The binder covers a mostly helical surface of electron transfer flavoprotein regulatory factor 1, from Bilateria, where aromatic and aliphatic side chains lie among lysines and arginines. Nothing here has been assayed: the structures and all effects on binding are computed.

Target sequence: MNMANPLRGEVLTLYKNLLYLGRDYPKGADYFRTRLKSAFLKNRDVRDPEKIKELVARGEFVIKELEALYFLRKYRAMKRRYYAEEDREK

Starting design, a 65-residue minibinder: SPDEEEEEKERRLARLVALIIIKGRRKGLSEEEIERIVESVAESKARNPDAGLREAEALVRALSQ

Structure prediction before any mutation:
Amino acid sequence: MNMANPLRGEVLTLYKNLLYLGRDYPKGADYFRTRLKSAFLKNRDVRDPEKIKELVARGEFVIKELEALYFLRKYRAMKRRYYAEEDREK
Amino acid sequence: SPDEEEEEKERRLARLVALIIIKGRRKGLSEEEIERIVESVAESKARNPDAGLREAEALVRALSQ
């Protein structure tokens, strides 16, 4: 990622958001962070603004993927608690 | 390993749900309609993980037309 271009703020925001969401990754925060850092280093020299925008869009899709993953895990846990509480009230 | 296979199914479902949201918005579905669809997929997964995957796959195909 080119740190001197006008897209620098978007790239940094993306990286921070991915790090934050990766804390709860099923294989562990360290596993996710290592893969994330490797991906950003691999693209560190990309300077074309259109290529940078494409990479940012791919990262934003990963954010949506992680949010969906966490929703699905939380939804199942929430439904188990709801049904157990409902049964107890009956 | 069984644990790795289950994790891969979970990741695949999460990707499909993300696609449902994106494609649903492109098709003009309201946020409420998308939420209902996603909740249906989540409920199907809670009953049977393979059923959740099948429903999500069918929805992505429908929204891609």

The binder's first helix lies along the target from Phe61 to Arg73, and its second meets target Phe71, Tyr75 and Arg76. Each trial mutates the incumbent, meaning the best design so far, and is judged against it.

The first trial is p.Ala42Leu, in the binder's second helix, where the alanine rests against target Tyr75. The mutation is predicted to be strongly unfavorable for binding. The complex no longer has a reliable pose, probably because a gap that fits a methyl group cannot take leucine without pushing the helices apart.

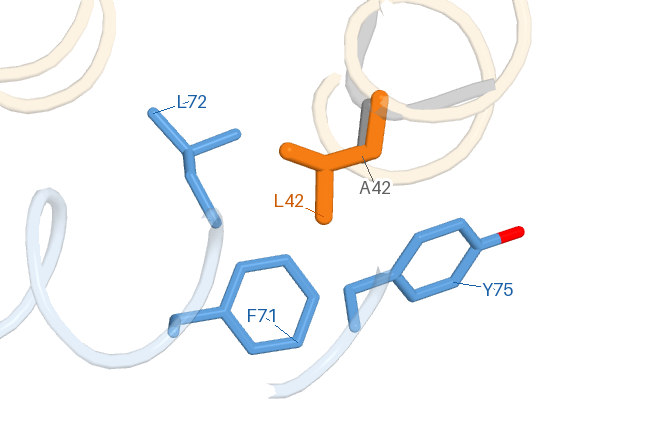
Binder p.Ala42Leu, overlaid on the incumbent's pose near target Phe71, Leu72 and Tyr75, with the old side chain gray, the new one orange and target residues blue. These views use one predicted model apiece and draw its polar contacts as dashes; the text goes by what most predictions agree on, which may be fewer bonds.

Trial 2 combines p.Leu13Lys and p.Ala18Leu in the first helix. Leu13 contacts target Leu72, and Ala18 sits against target Phe61 and Lys64. With this pair, the modelled association seems to deteriorate sharply, and the binder's placement becomes uncertain. Lysine may spoil a hydrophobic contact, or leucine may crowd its neighbors; the trial cannot separate the two.

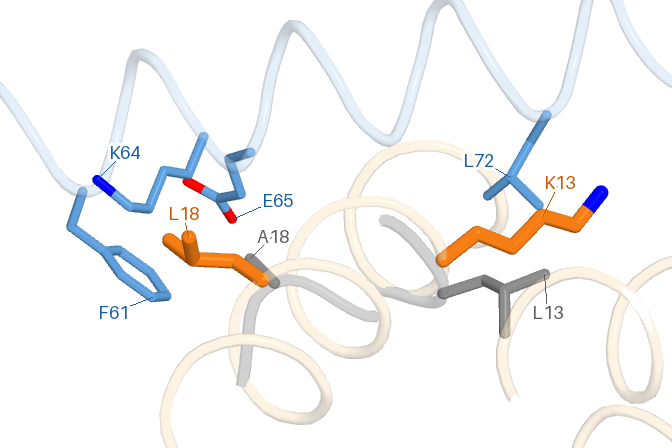
Binder p.Leu13Lys and p.Ala18Leu, overlaid on the incumbent's pose near target Phe61, Lys64, Glu65 and Leu72.

Trial 3, p.Glu43Arg, replaces a second-helix glutamate that hydrogen-bonds to target Tyr75. Predicted affinity is greatly diminished versus the incumbent, and no dependable complex emerges. Arginine removes a hydrogen-bond acceptor and brings positive charge toward target Lys79, and both changes could hurt.

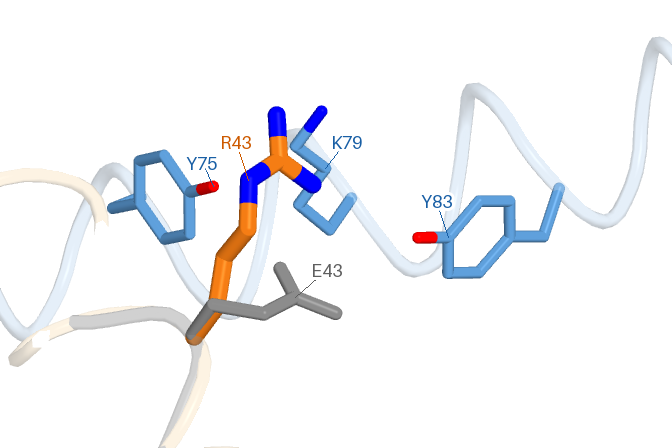
Binder p.Glu43Arg, overlaid on the incumbent's pose near target Tyr75, Lys79 and Tyr83.

Trial 4 pairs p.Arg11Lys with p.Ala42Val. Arg11, in the first helix, lies near the like charge of target Lys27, while Ala42 touches target Tyr75. Following these mutations, the binder is expected to bind far less tightly. Its position is unresolved. Given the leucine result, crowding by valine is my suspicion, though the lysine cannot be cleared.

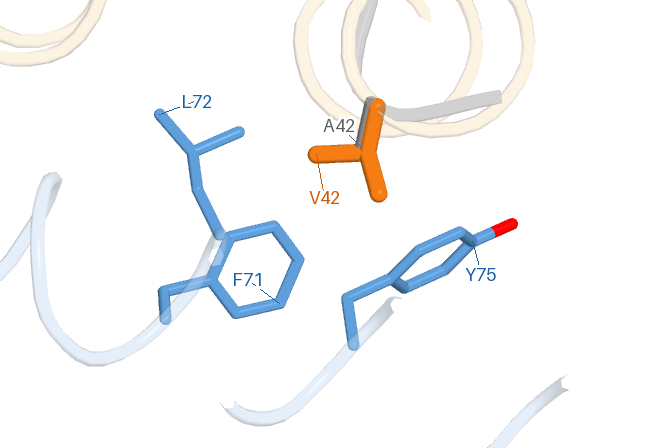
Binder p.Ala42Val, overlaid on the incumbent's pose near target Phe71, Leu72 and Tyr75.

Trial 5, p.Glu43Trp, returns to the glutamate bonded to target Tyr75. Introducing tryptophan greatly decreases the predicted affinity and leaves the docking in doubt. Like arginine, it is bulky and lacks a carboxylate, so size, loss of the acid or both may be responsible.

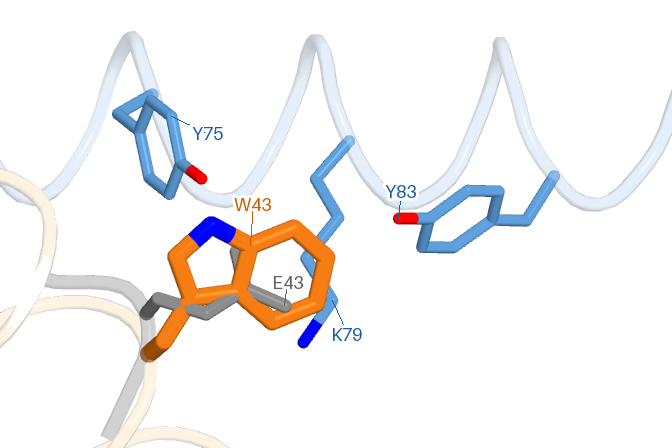
Binder p.Glu43Trp with target Tyr75, Lys79 and Tyr83.

Trial 6 is p.Glu10His. This first-helix glutamate lies against target Leu69 and Arg73 and forms a salt bridge with the arginine. With histidine, the model suggests, the binder may well bind much less avidly. No convincing arrangement is found, plausibly because a largely neutral imidazole cannot replace the ion pair.

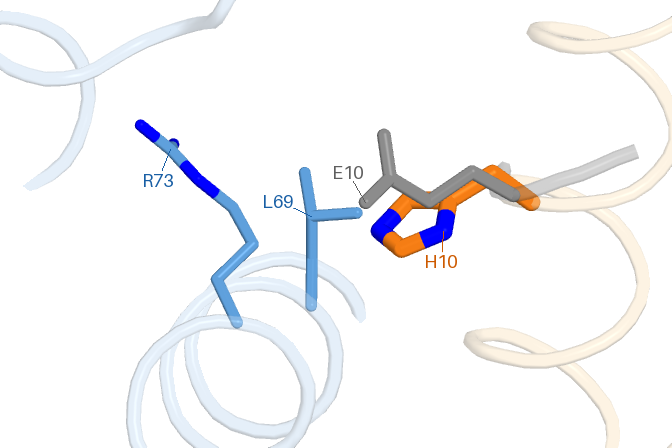
Binder p.Glu10His with target Leu69 and Arg73.

Trial 7, p.Ala14Tyr, changes a first-helix alanine nestled against target Ala68 and Leu69. The mutation is computed to be highly unfavorable for binding, with no trustworthy pose. An alanine facing an alanine implies closely approaching backbones, which would leave little room for a ring.

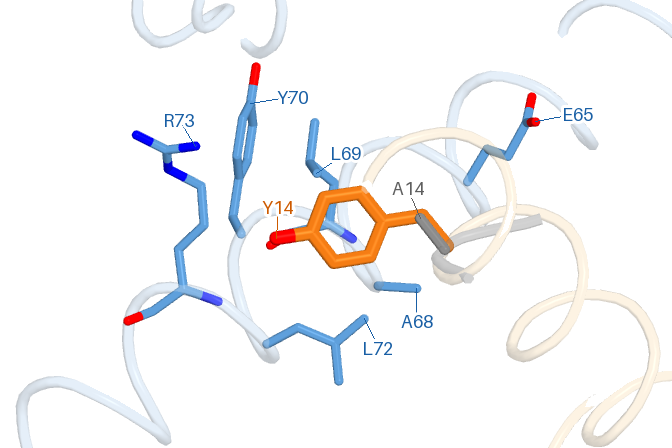
Binder p.Ala14Tyr, overlaid on the incumbent's pose near target Glu65, Ala68, Leu69 and Leu72.

Trial 8 is p.Leu13Trp, at the binder leucine that meets target Leu72. With tryptophan, the predicted association seems to deteriorate severely, and the binder finds no settled position. Hydrophobicity alone is apparently insufficient; the broad, rigid indole probably fits less well than leucine.

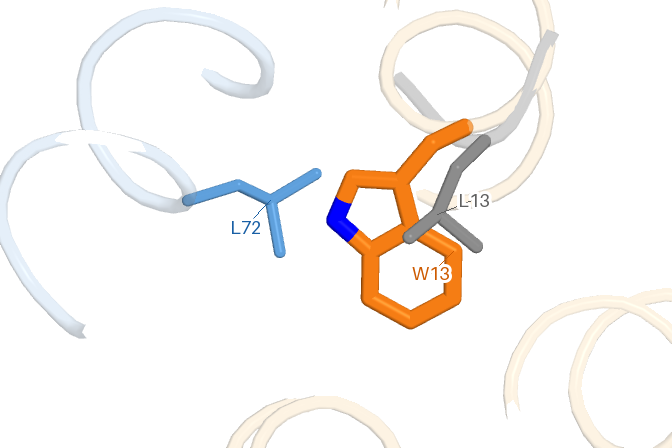
Binder p.Leu13Trp, overlaid on the incumbent's pose near target Leu72.

Trial 9 combines p.Ile22Leu and p.Glu43Asp. Ile22, in the first helix, touches target Phe61 and Lys64, and Glu43 makes the hydrogen bond to target Tyr75. Predicted affinity is improved over the incumbent, and both mutations are carried forward. Leu22 keeps Phe61 but loses Lys64, Asp43 packs against Tyr75 in place of the hydrogen bond, and binder Ala18 gains a contact with target Glu65. Unlike arginine and tryptophan, aspartate keeps a negative charge near target Lys79, which may be why it is accepted. Neither mutation can be credited alone.

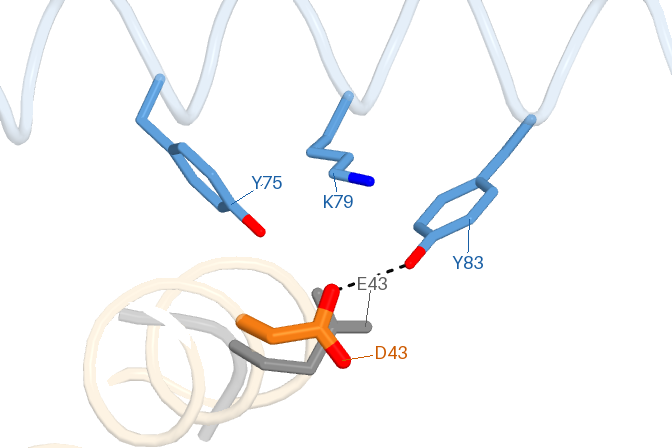
Binder p.Glu43Asp with target Tyr75, Lys79 and Tyr83.

Trial 10 is p.Arg11Pro, at an arginine that now only grazes target Tyr25. Following this mutation, the binder is predicted to bind much less tightly, and its pose is no longer credible. So faint a contact hardly explains this. More likely proline, which has no backbone amide hydrogen, distorts the first helix beside binder Glu10.

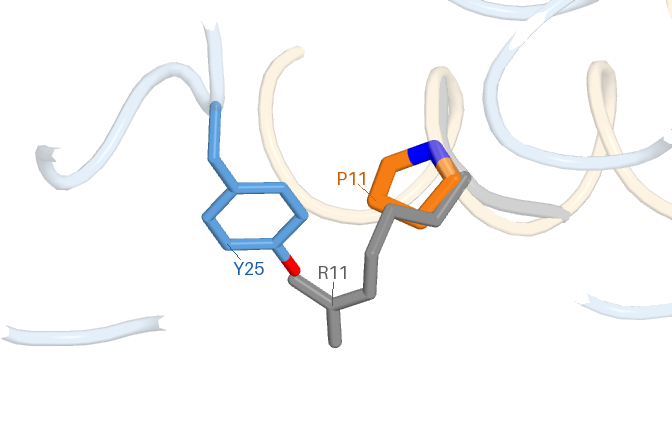
Binder p.Arg11Pro, overlaid on the incumbent's pose near target Tyr25.

Trial 11, p.Ala18Val, enlarges the alanine that contacts target Phe61, Lys64 and Glu65. Introducing valine leaves the computed affinity about unchanged, and the incumbent stays. Valine touches the same residues, so there seems to be a little spare room here but no reward for filling it.

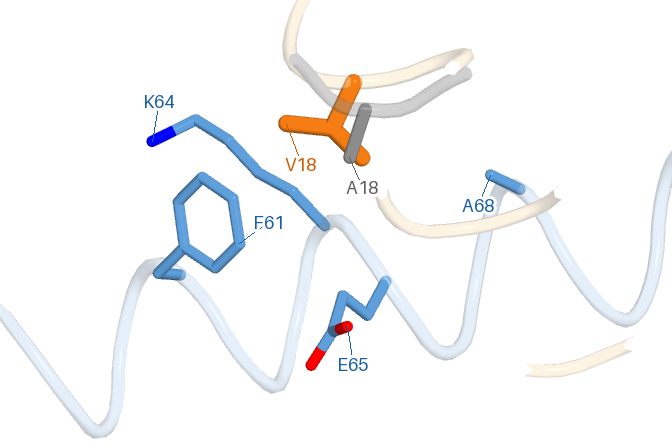
Binder p.Ala18Val with target Phe61, Lys64, Glu65 and Ala68.

Trial 12 is p.Ile21Lys, at a first-helix position with no persistent target contact. With lysine, the binder may well bind more avidly, according to the model, and this variant becomes the incumbent. The lysine makes no lasting contact either, so contacts do not explain the gain. It may simply suit the binder's own helix or surface better than a β-branched hydrophobe.

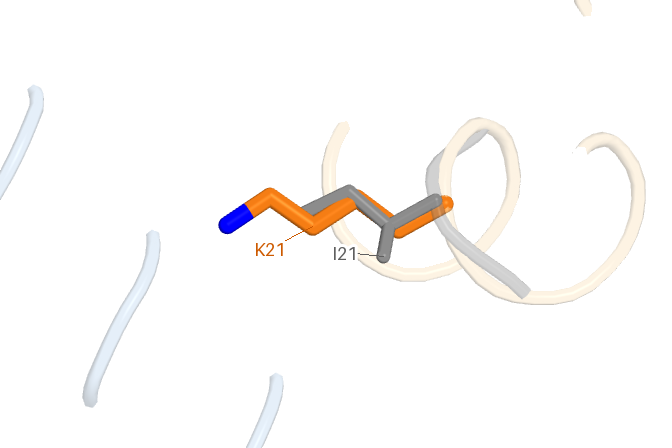
Binder p.Ile21Lys, with no target residue close enough to draw.

Trial 13, p.Asn48Ser, alters a binder loop residue that has no steady hold on the target. The mutation is predicted to be roughly neutral for binding and is not kept. Serine also stays clear of the target, and one small polar residue presumably serves as well as another here.

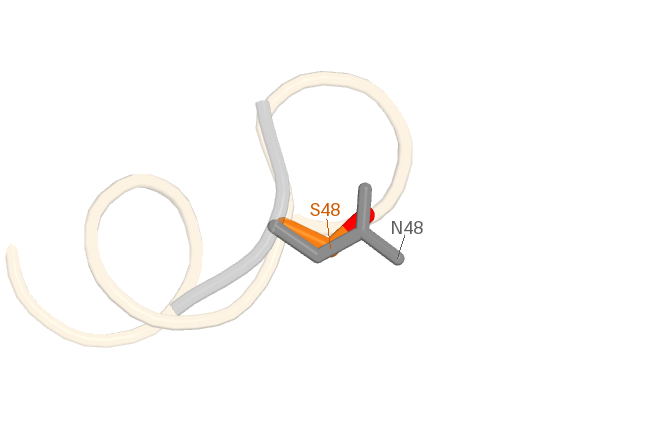
Binder p.Asn48Ser, with no target residue within drawing range.

Trial 14 applies p.Ala14Tyr to the present incumbent, whose alanine still lies against target Ala68 and Leu69. The modelled association again seems to deteriorate sharply, without a reliable docking. The mutations adopted since trial 7 have apparently opened no space for the ring.

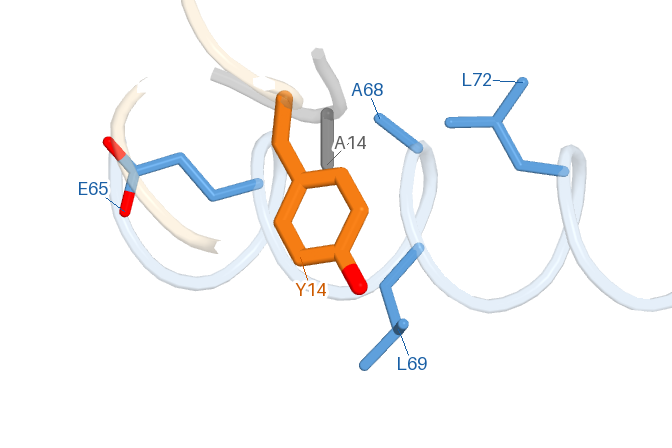
Binder p.Ala14Tyr with target Glu65, Ala68, Leu69 and Leu72.

Trial 15 is p.Lys45Asp, at a second-helix lysine close to the like charge of target Arg76. Predicted affinity is improved over the incumbent, and the mutation is adopted. Asp45 forms a salt bridge with Arg76, and binder Ala46 now reaches target Lys79. Turning a repulsion into an attraction likely lets this end of the helix settle closer.

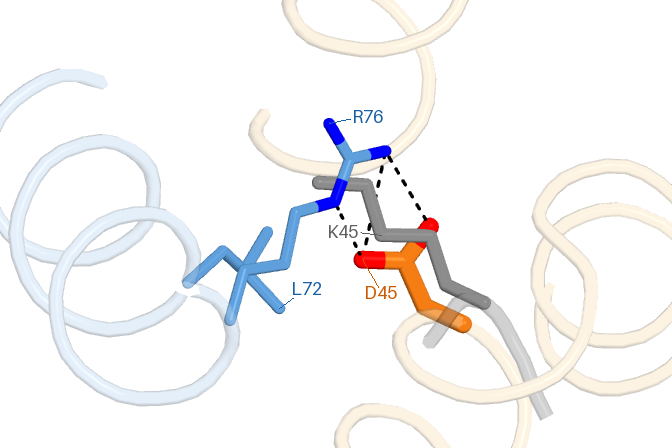
Binder p.Lys45Asp with target Leu72 and Arg76.

Trial 16, p.Val17Glu, replaces a first-helix valine packed against target Ala68 and Leu72. Following this mutation, the binder is expected to bind far less tightly, and no pose can be assigned with confidence. Burying a carboxylate among nonpolar side chains probably costs hydration that nothing repays.

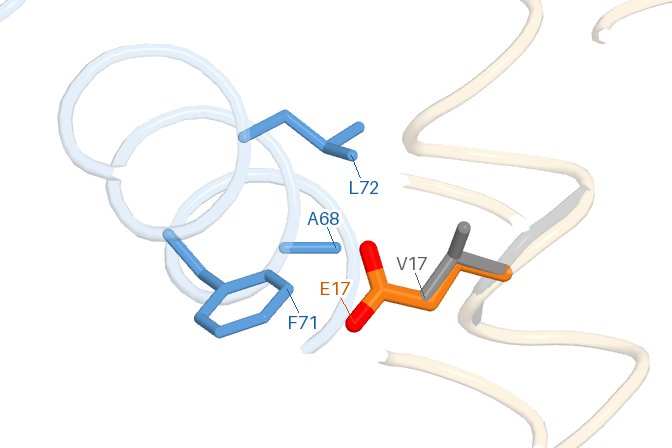
Binder p.Val17Glu, overlaid on the incumbent's pose near target Ala68, Phe71 and Leu72.

The best design overall is that of trial 15, carrying p.Ile21Lys, p.Ile22Leu, p.Glu43Asp and p.Lys45Asp. It is predicted to bind far better than the starting design, with a confidently modelled interface in which binder Asp43 both packs against and hydrogen-bonds to target Tyr75 and forms a salt bridge with target Lys79.

Its sequence is: SPDEEEEEKERRLARLVALIKLKGRRKGLSEEEIERIVESVADSDARNPDAGLREAEALVRALSQ

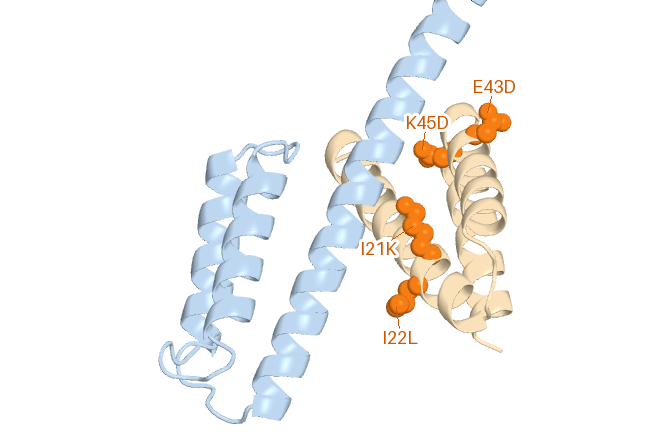
The whole final complex, with the target pale blue, the binder pale orange and side chains that differ from the start as orange spheres.

For this target, the predictions favor a close-fitting nonpolar center bordered by acids. The center wants alanine at binder position 14, against target Ala68 and Leu69, and at 42, against target Phe71 and Tyr75. Modest aliphatic side chains suit the neighboring sites: binder Leu13 and Val17 on target Leu72, and alanine or valine at 18 beside target Phe61. Binder Leu19 and Leu22 also cover Phe61, and binder Val38 meets Phe71, although none of these was varied alone.

At the border, the modelled interface pairs binder Glu10 with target Arg73, binder Asp43 with target Lys79, and binder Asp45 with target Arg76. Away from the contacts, lysine is preferred to isoleucine at binder position 21. The predictions argue against bulky side chains at binder positions 13, 14, 42 and 43, an acid at 17, proline at 11, loss of the acid at 10, and positive charge at 43 or 45, where the target already presents its own.